# Fitting a nanobody to the helices and loops of a glutaredoxin domain protein

A surface that mixes greasy side chains with amides and exposed backbone poses a chemical problem: a binder has to cover the hydrophobic parts without leaving polar groups buried and unpaired. The target here, a glutaredoxin domain-containing protein from Enterococcaceae, presented such a surface.

Target sequence: MKTQQLTIYTRPTCLDCQDLKLFLNENNVAYLLKEVATGSQEEEELIALTGNRIVPTLHFQPKGLFKKAQLFTGFAANRQAIIKLLTLA

Starting nanobody, 118 residues: QVQLVESGGGLVQAGGSLRLSCAASGSTSSIVNMGWYRQAPGKQRDFLAVIFRGGITYYADSVKGRFTISRDNAKNTAYLQMNSLKVEDTAVYYCAAVTGGILLTEYWGQGTQVTVSS

A model of the two together, with the target as the first chain:
Amino acid sequence: MKTQQLTIYTRPTCLDCQDLKLFLNENNVAYLLKEVATGSQEEEELIALTGNRIVPTLHFQPKGLFKKAQLFTGFAANRQAIIKLLTLA
Amino acid sequence: QVQLVESGGGLVQAGGSLRLSCAASGSTSSIVNMGWYRQAPGKQRDFLAVIFRGGITYYADSVKGRFTISRDNAKNTAYLQMNSLKVEDTAVYYCAAVTGGILLTEYWGQGTQVTVSS
């Protein structure tokens, strides 16, 4: 596995977002938190990344010239894929 | 920094069992998961199993049902229980850990030899 940075886009009232935060915190996974409010800069960033406003969104950014970022829309729907990505390649 | 030391490897007959240990030291509070990998001569290193700090486990299909990963948090030690061993399981077994700072970082042990004889 190579070095990666995780950013999450969330809303405070989103249950799937709360579950994501609990999962990451329970496993000691650090992340940059971006709370998405209607009309905010964080919402504009999310739309630019994904084309939508759906939260939670996970953005894994690997370090390296030819490394591709990975985006996940939703935590519960992608739980196994996220677990695999956090495991060494 | 995290240091990993594997132990418990050796010679075992096919059908037998063996338990590997991986002791972690250093900045162990930052560990996200610990896992086991193996490499046979002339082959790529293969993933076997991983255990997350929160208890979630994940296994490669090739060992599912035969191998069990576990962790003793008090000792900062991960274990791999290997049952129904086959000659094809012969390899150097490596422990690895992922730590969770701003950047996810990986650490590796030096490996322990497992040899399964027919």

All structures and effects on binding described here came from computation, and none was measured. Each variant was built on the best design so far, called the parent. Numbering is sequential along each chain, with no antibody scheme, and residues belong to the nanobody unless marked as the target's.

## CDR1, CDR2 and the target's helices

N33L, in CDR1, was predicted to be strongly deleterious. The asparagine side chain had hydrogen-bonded to the backbone of target L86, which a leucine side chain cannot do. That loss was a plausible cause, although the variant could not be placed reliably on the target.

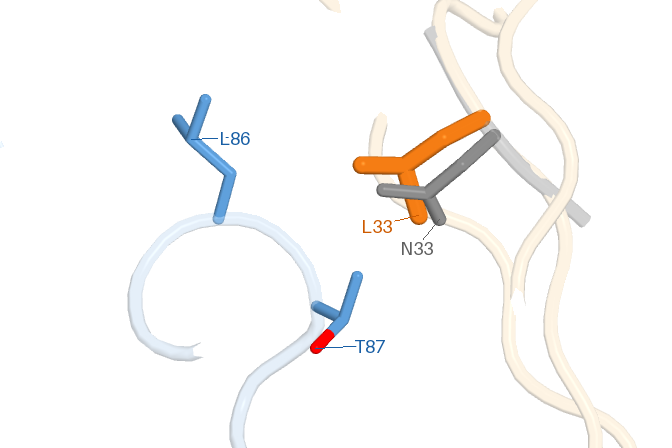
N33L beside target L86 and T87, with the old side chain in gray, the new one in orange and target residues in blue. In every panel, a dashed line is a polar contact in that particular model; only those that persist from model to model count as bonds in the text.

The CDR2 pair F52D/Y58L was expected to reduce affinity sharply. In the parent, F52 lay against target N27, I83 and L86, and Y58 against target K84. No dependable complex emerged. Putting a charge on a largely hydrophobic patch may have been costly, but the two substitutions were not separated.

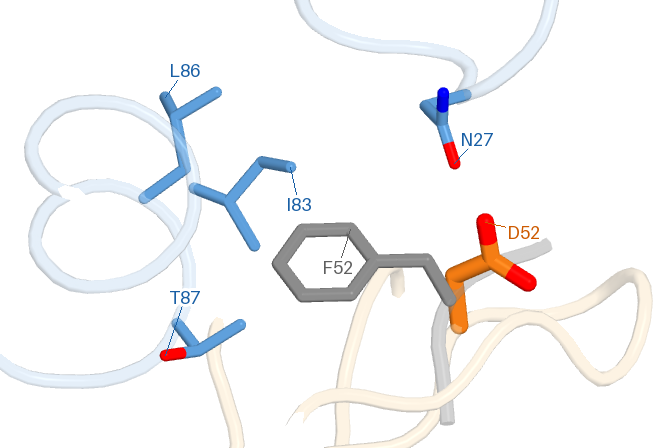
F52D among target N27, I83, L86 and T87.

The calculation heavily disfavored V50E, also in CDR2. Valine had rested against target T87, and the variant's binding mode was uncertain. The longer, charged glutamate probably lacked the room or the access to water that it needed.

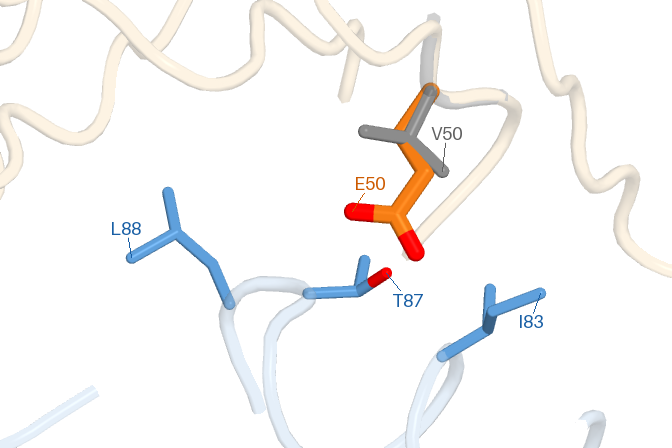
V50E, overlaid on the parent's pose, with target I83, T87 and L88.

S29L/F52H, spanning CDR1 and CDR2, was computed to be very unfavorable, and it gave no trustworthy arrangement to inspect. S29 had bonded to target N28 through its backbone, something leucine could in principle also do. Suspicion therefore leaned toward the smaller, more polar ring at position 52, facing target I83 and L86.

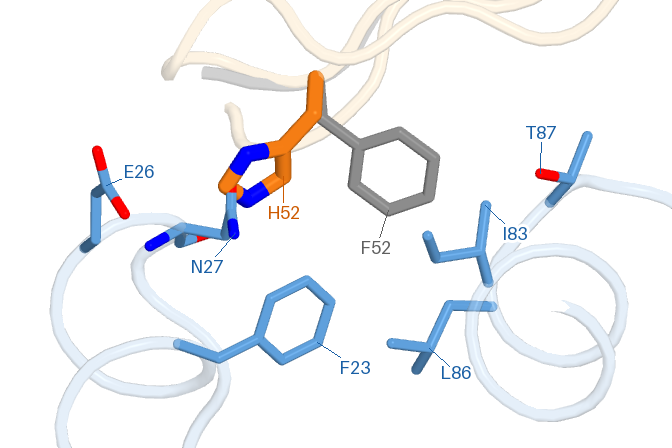
F52H, overlaid on the parent's pose, with target residues including N27, I83 and L86.

Y58L/I102N, in CDR2 and CDR3, was expected to enhance affinity and became the parent. Position 58 traded its contact with target K84 for one with target I83, a natural partner for leucine. I102 had only grazed target Q4, Q5 and A30, and N102 made no persistent contact. Better hydrophobic pairing or removal of a poorly buried isoleucine could have helped. The result also suggested that F52D had been the main problem in the earlier pair.

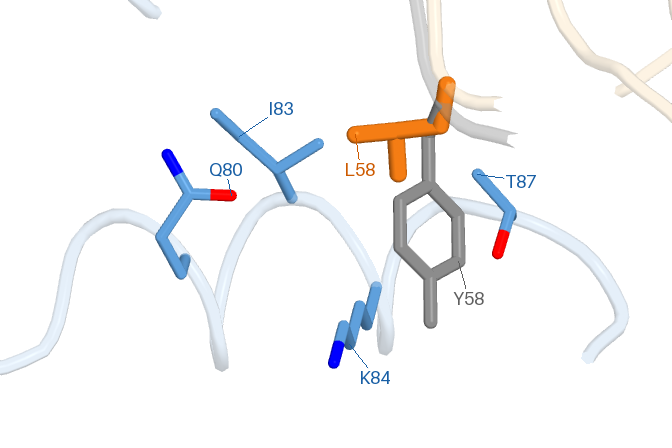
Y58L near target Q80, I83, K84 and T87.

F52W/L103Y, which enlarged a residue in CDR2 and another in CDR3, was disfavored by the calculation. Tryptophan kept contact with target N27, I83 and L86, reached target F23, and hydrogen-bonded to target T87, which phenylalanine had simply touched. Position 103 retained target T3 and Q5 while exchanging target K63 for Q4. These seemingly reasonable contacts did not explain the decline.

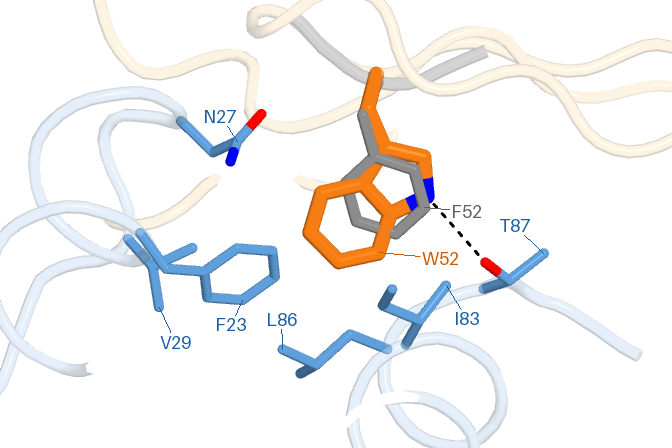
F52W with target F23, N27, V29, I83, L86 and T87.

A large drop in affinity was predicted for F52G/G54R in CDR2. Glycine removed the ring that had covered target N27, I83, L86 and T87. Arginine added bulk where the backbone of G54 had hydrogen-bonded to target N27. Either change could explain why no well-defined complex was found.

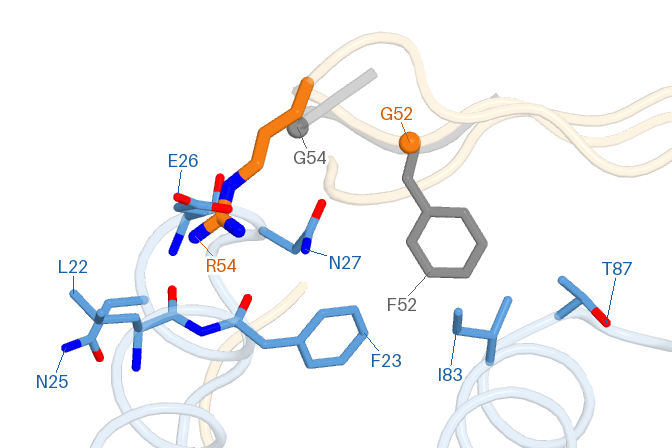
F52G/G54R, overlaid on the parent's pose, with target residues including F23, N27 and I83.

## CDR3 and the target's loops

The calculation favored G100D/T105E, and both CDR3 substitutions were carried forward. G100 had formed a backbone-to-backbone hydrogen bond with target A30, whereas aspartate bonded to that backbone through its side chain and also packed against the residue. Position 105 stayed peripheral, brushing target L65 instead of target K2 and T3.

The neighboring contacts shifted too. L103 left target T3 and Q5, L104 exchanged its backbone bond to target Q4 for bonds to target Q5 and L65, and V98 met target L65. This reseating of the loop may have supplied the gain, which could not be assigned to either substitution alone.

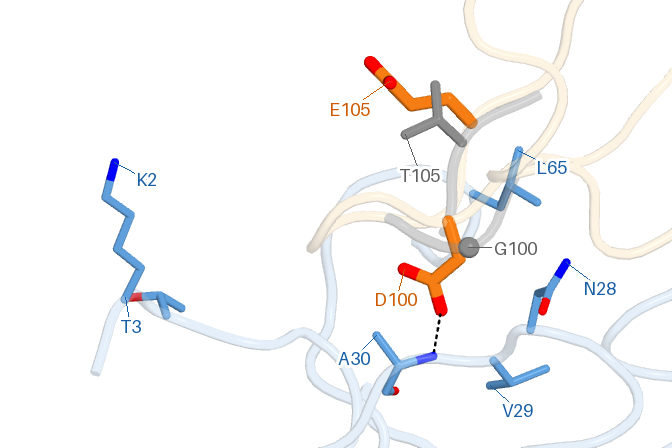
G100D/T105E with target K2, T3, N28, V29, A30 and L65.

Further along CDR3, E106I was computed to be highly unfavorable. Glutamate had lain against target L65 and L88, while isoleucine touched target L88 and A89. In the framework, Y37 lost its packing and hydrogen bond with target L88, and F47 lost target T87. New contacts, including Y37 with target A89 and V98 with target T87, apparently failed to compensate.

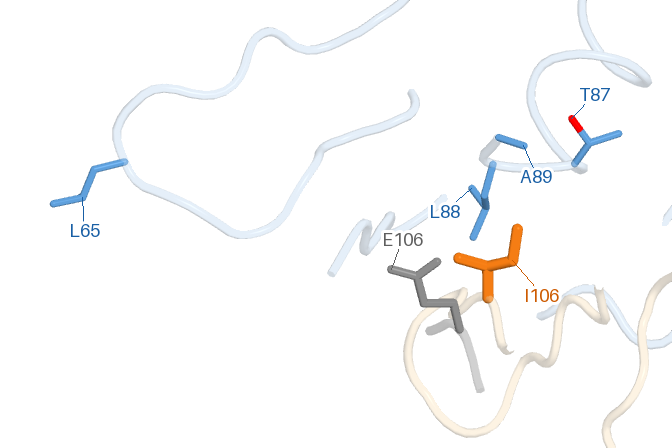
E106I beside target L65, T87, L88 and A89.

## Around target N27 and N28

R53H, in CDR2, was predicted to be beneficial and entered the parent. Arginine had packed against target N27, and histidine kept that contact while adding target N28. Its compact, polar ring may have fitted these neighboring amides better than a long, flexible side chain.

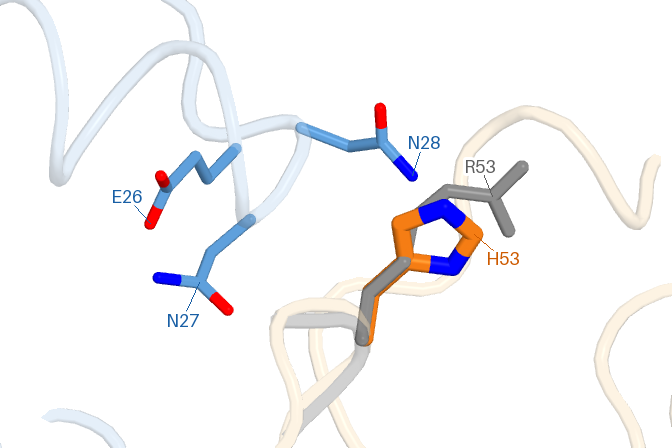
R53H beside target E26, N27 and N28.

In the same loop, F52L/I56K was expected to reduce affinity greatly. F52 had covered target N27, I83 and L86, with I56 alongside on target F23 and I83. The variant had no reliable docking geometry. Shrinking the cover over this patch, bringing a charge to it, or both could have been responsible.

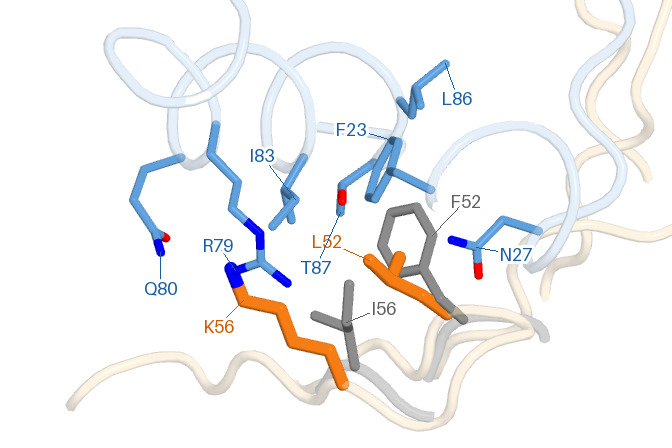
F52L/I56K, overlaid on the parent's pose, with target residues including F23, N27, I83 and L86.

The CDR1 substitution I31T was strongly disfavored by the calculation. Its backbone hydrogen bond to target N28 survived, yet L104 in CDR3 lost its packing against target F60, L65 and F66. The isoleucine side chain may have acted indirectly, supporting the shape of the binding loops.

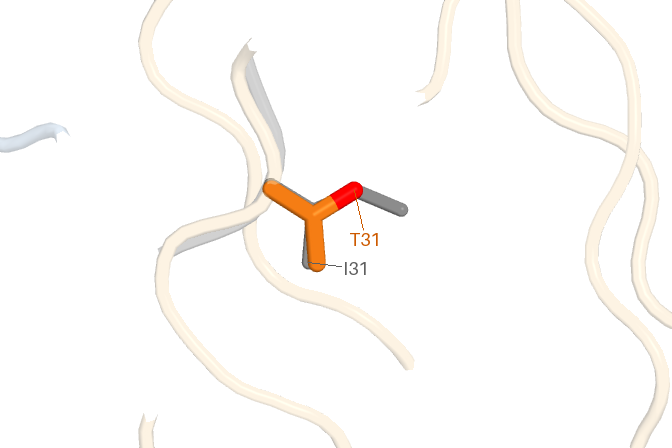
I31T, with no target residue near enough to be drawn.

I31V, a more conservative change, was also predicted to be severely deleterious. Again the bond to target N28 remained while L104 suffered, this time losing target Q5 and F60. Valine is hydrophobic, so threonine's polarity could not explain both results. Isoleucine's extra bulk was the likelier requirement.

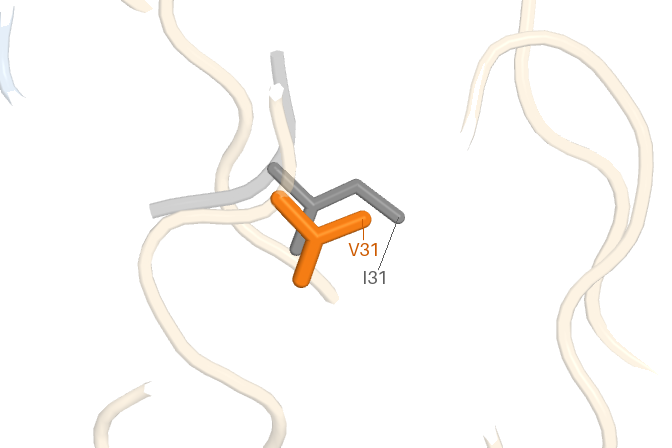
I31V, with no target residue within drawing range.

Nearby in CDR1, S29D was predicted to be neutral, and the parent kept serine. Both residues bonded to target N28 through their backbone, which probably made the side-chain change unimportant.

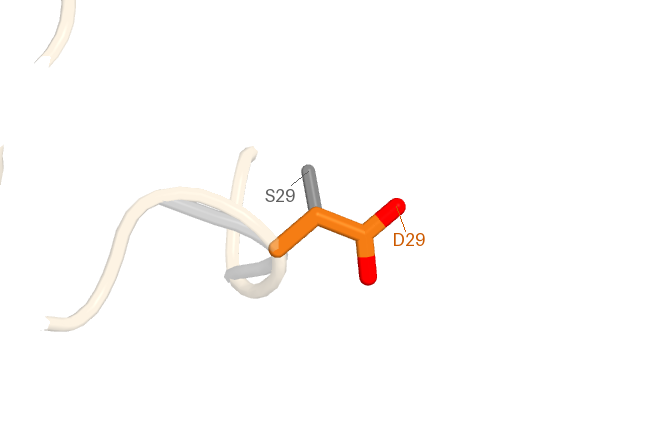
S29D, with no target residue close enough to appear.

## The flanks of CDR3

H53A/D100N, in CDR2 and CDR3, was computed to be unfavorable. Alanine touched target N27 but no longer N28, while N100 moved its packing and hydrogen bond from target A30 to target N28. S29 lost its own bond to that residue, and L104 let go of target Q5 as L103 settled onto target T3, Q4 and Q5. The smaller side chain at 53 and the altered CDR3 contacts were both possible causes.

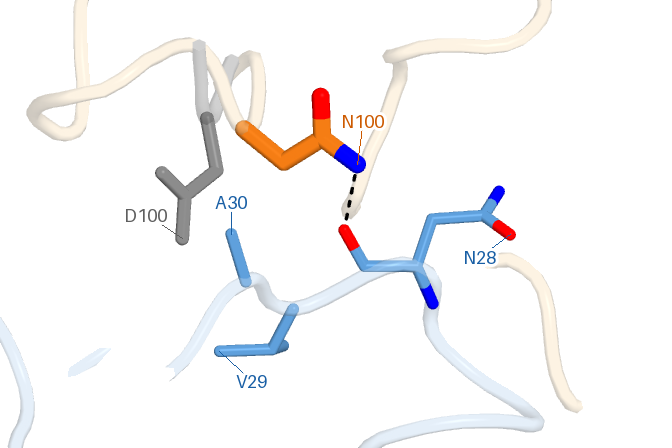
D100N beside target N28, V29 and A30.

Reduced affinity was also expected for N102D/E106M in CDR3. In this parent, N102 shared a backbone-to-backbone hydrogen bond with target Q5, whereas aspartate held no lasting contact. M106 kept target L88 but swapped target L65 for M1. L104 lost its bond to target Q5, and Y37 slipped from target L88 to A89. That slip echoed E106I, hinting that glutamate helped position the framework, though N102D may also have contributed.

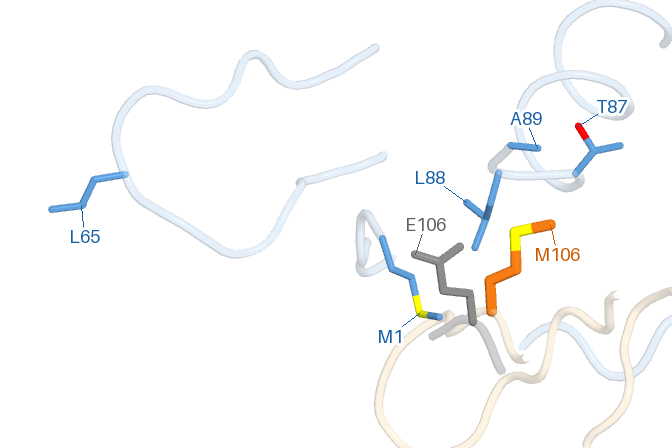
E106M with target M1, L65, T87, L88 and A89.

## The whole interface

The best design carried R53H/Y58L/G100D/I102N/T105E. The calculation favored it over the start by a wide margin, and its interface was modelled with confidence.

Final sequence: QVQLVESGGGLVQAGGSLRLSCAASGSTSSIVNMGWYRQAPGKQRDFLAVIFHGGITLYADSVKGRFTISRDNAKNTAYLQMNSLKVEDTAVYYCAAVTDGNLLEEYWGQGTQVTVSS

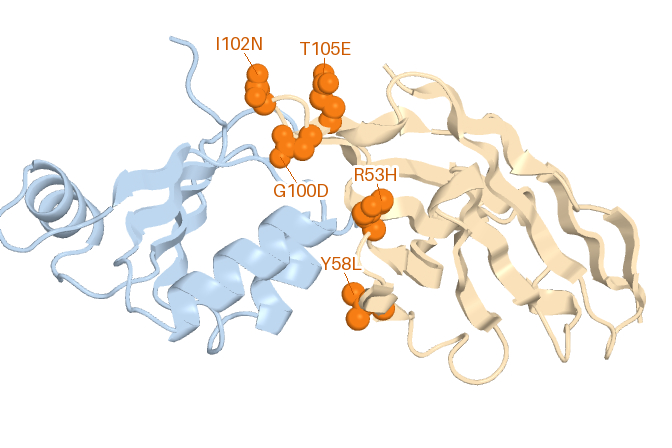
The final complex, with the target in pale blue, the nanobody in pale orange and side chains that differ from the start as orange spheres.

The predictions favored hydrophobic cover for target F23, I83 and L86, supplied by F52 and I56. Every variant that replaced F52 fared worse, although each carried a second substitution. F47 and V50 covered target T87, while V98, E106 and W108 met target L88. The polar groups of N33 and Y37 bonded to the target backbone along this stretch, and histidine at 53 suited target N27 and N28.

In CDR3, the preferred arrangement had D100 bonded to target A30 and the leucine at 104 nestled among target F60, L65, F66 and L86. It appeared to depend on a full-sized isoleucine at 31. Position 29, by contrast, tolerated aspartate.

The calculations argued against charge at 50, and probably at 52 and 56, as well as hydrophobic replacements for N33 or E106. They favored keeping the hydrogen bonds to the target's backbone intact alongside the packing, so a substitution was best judged by its effects across the whole interface.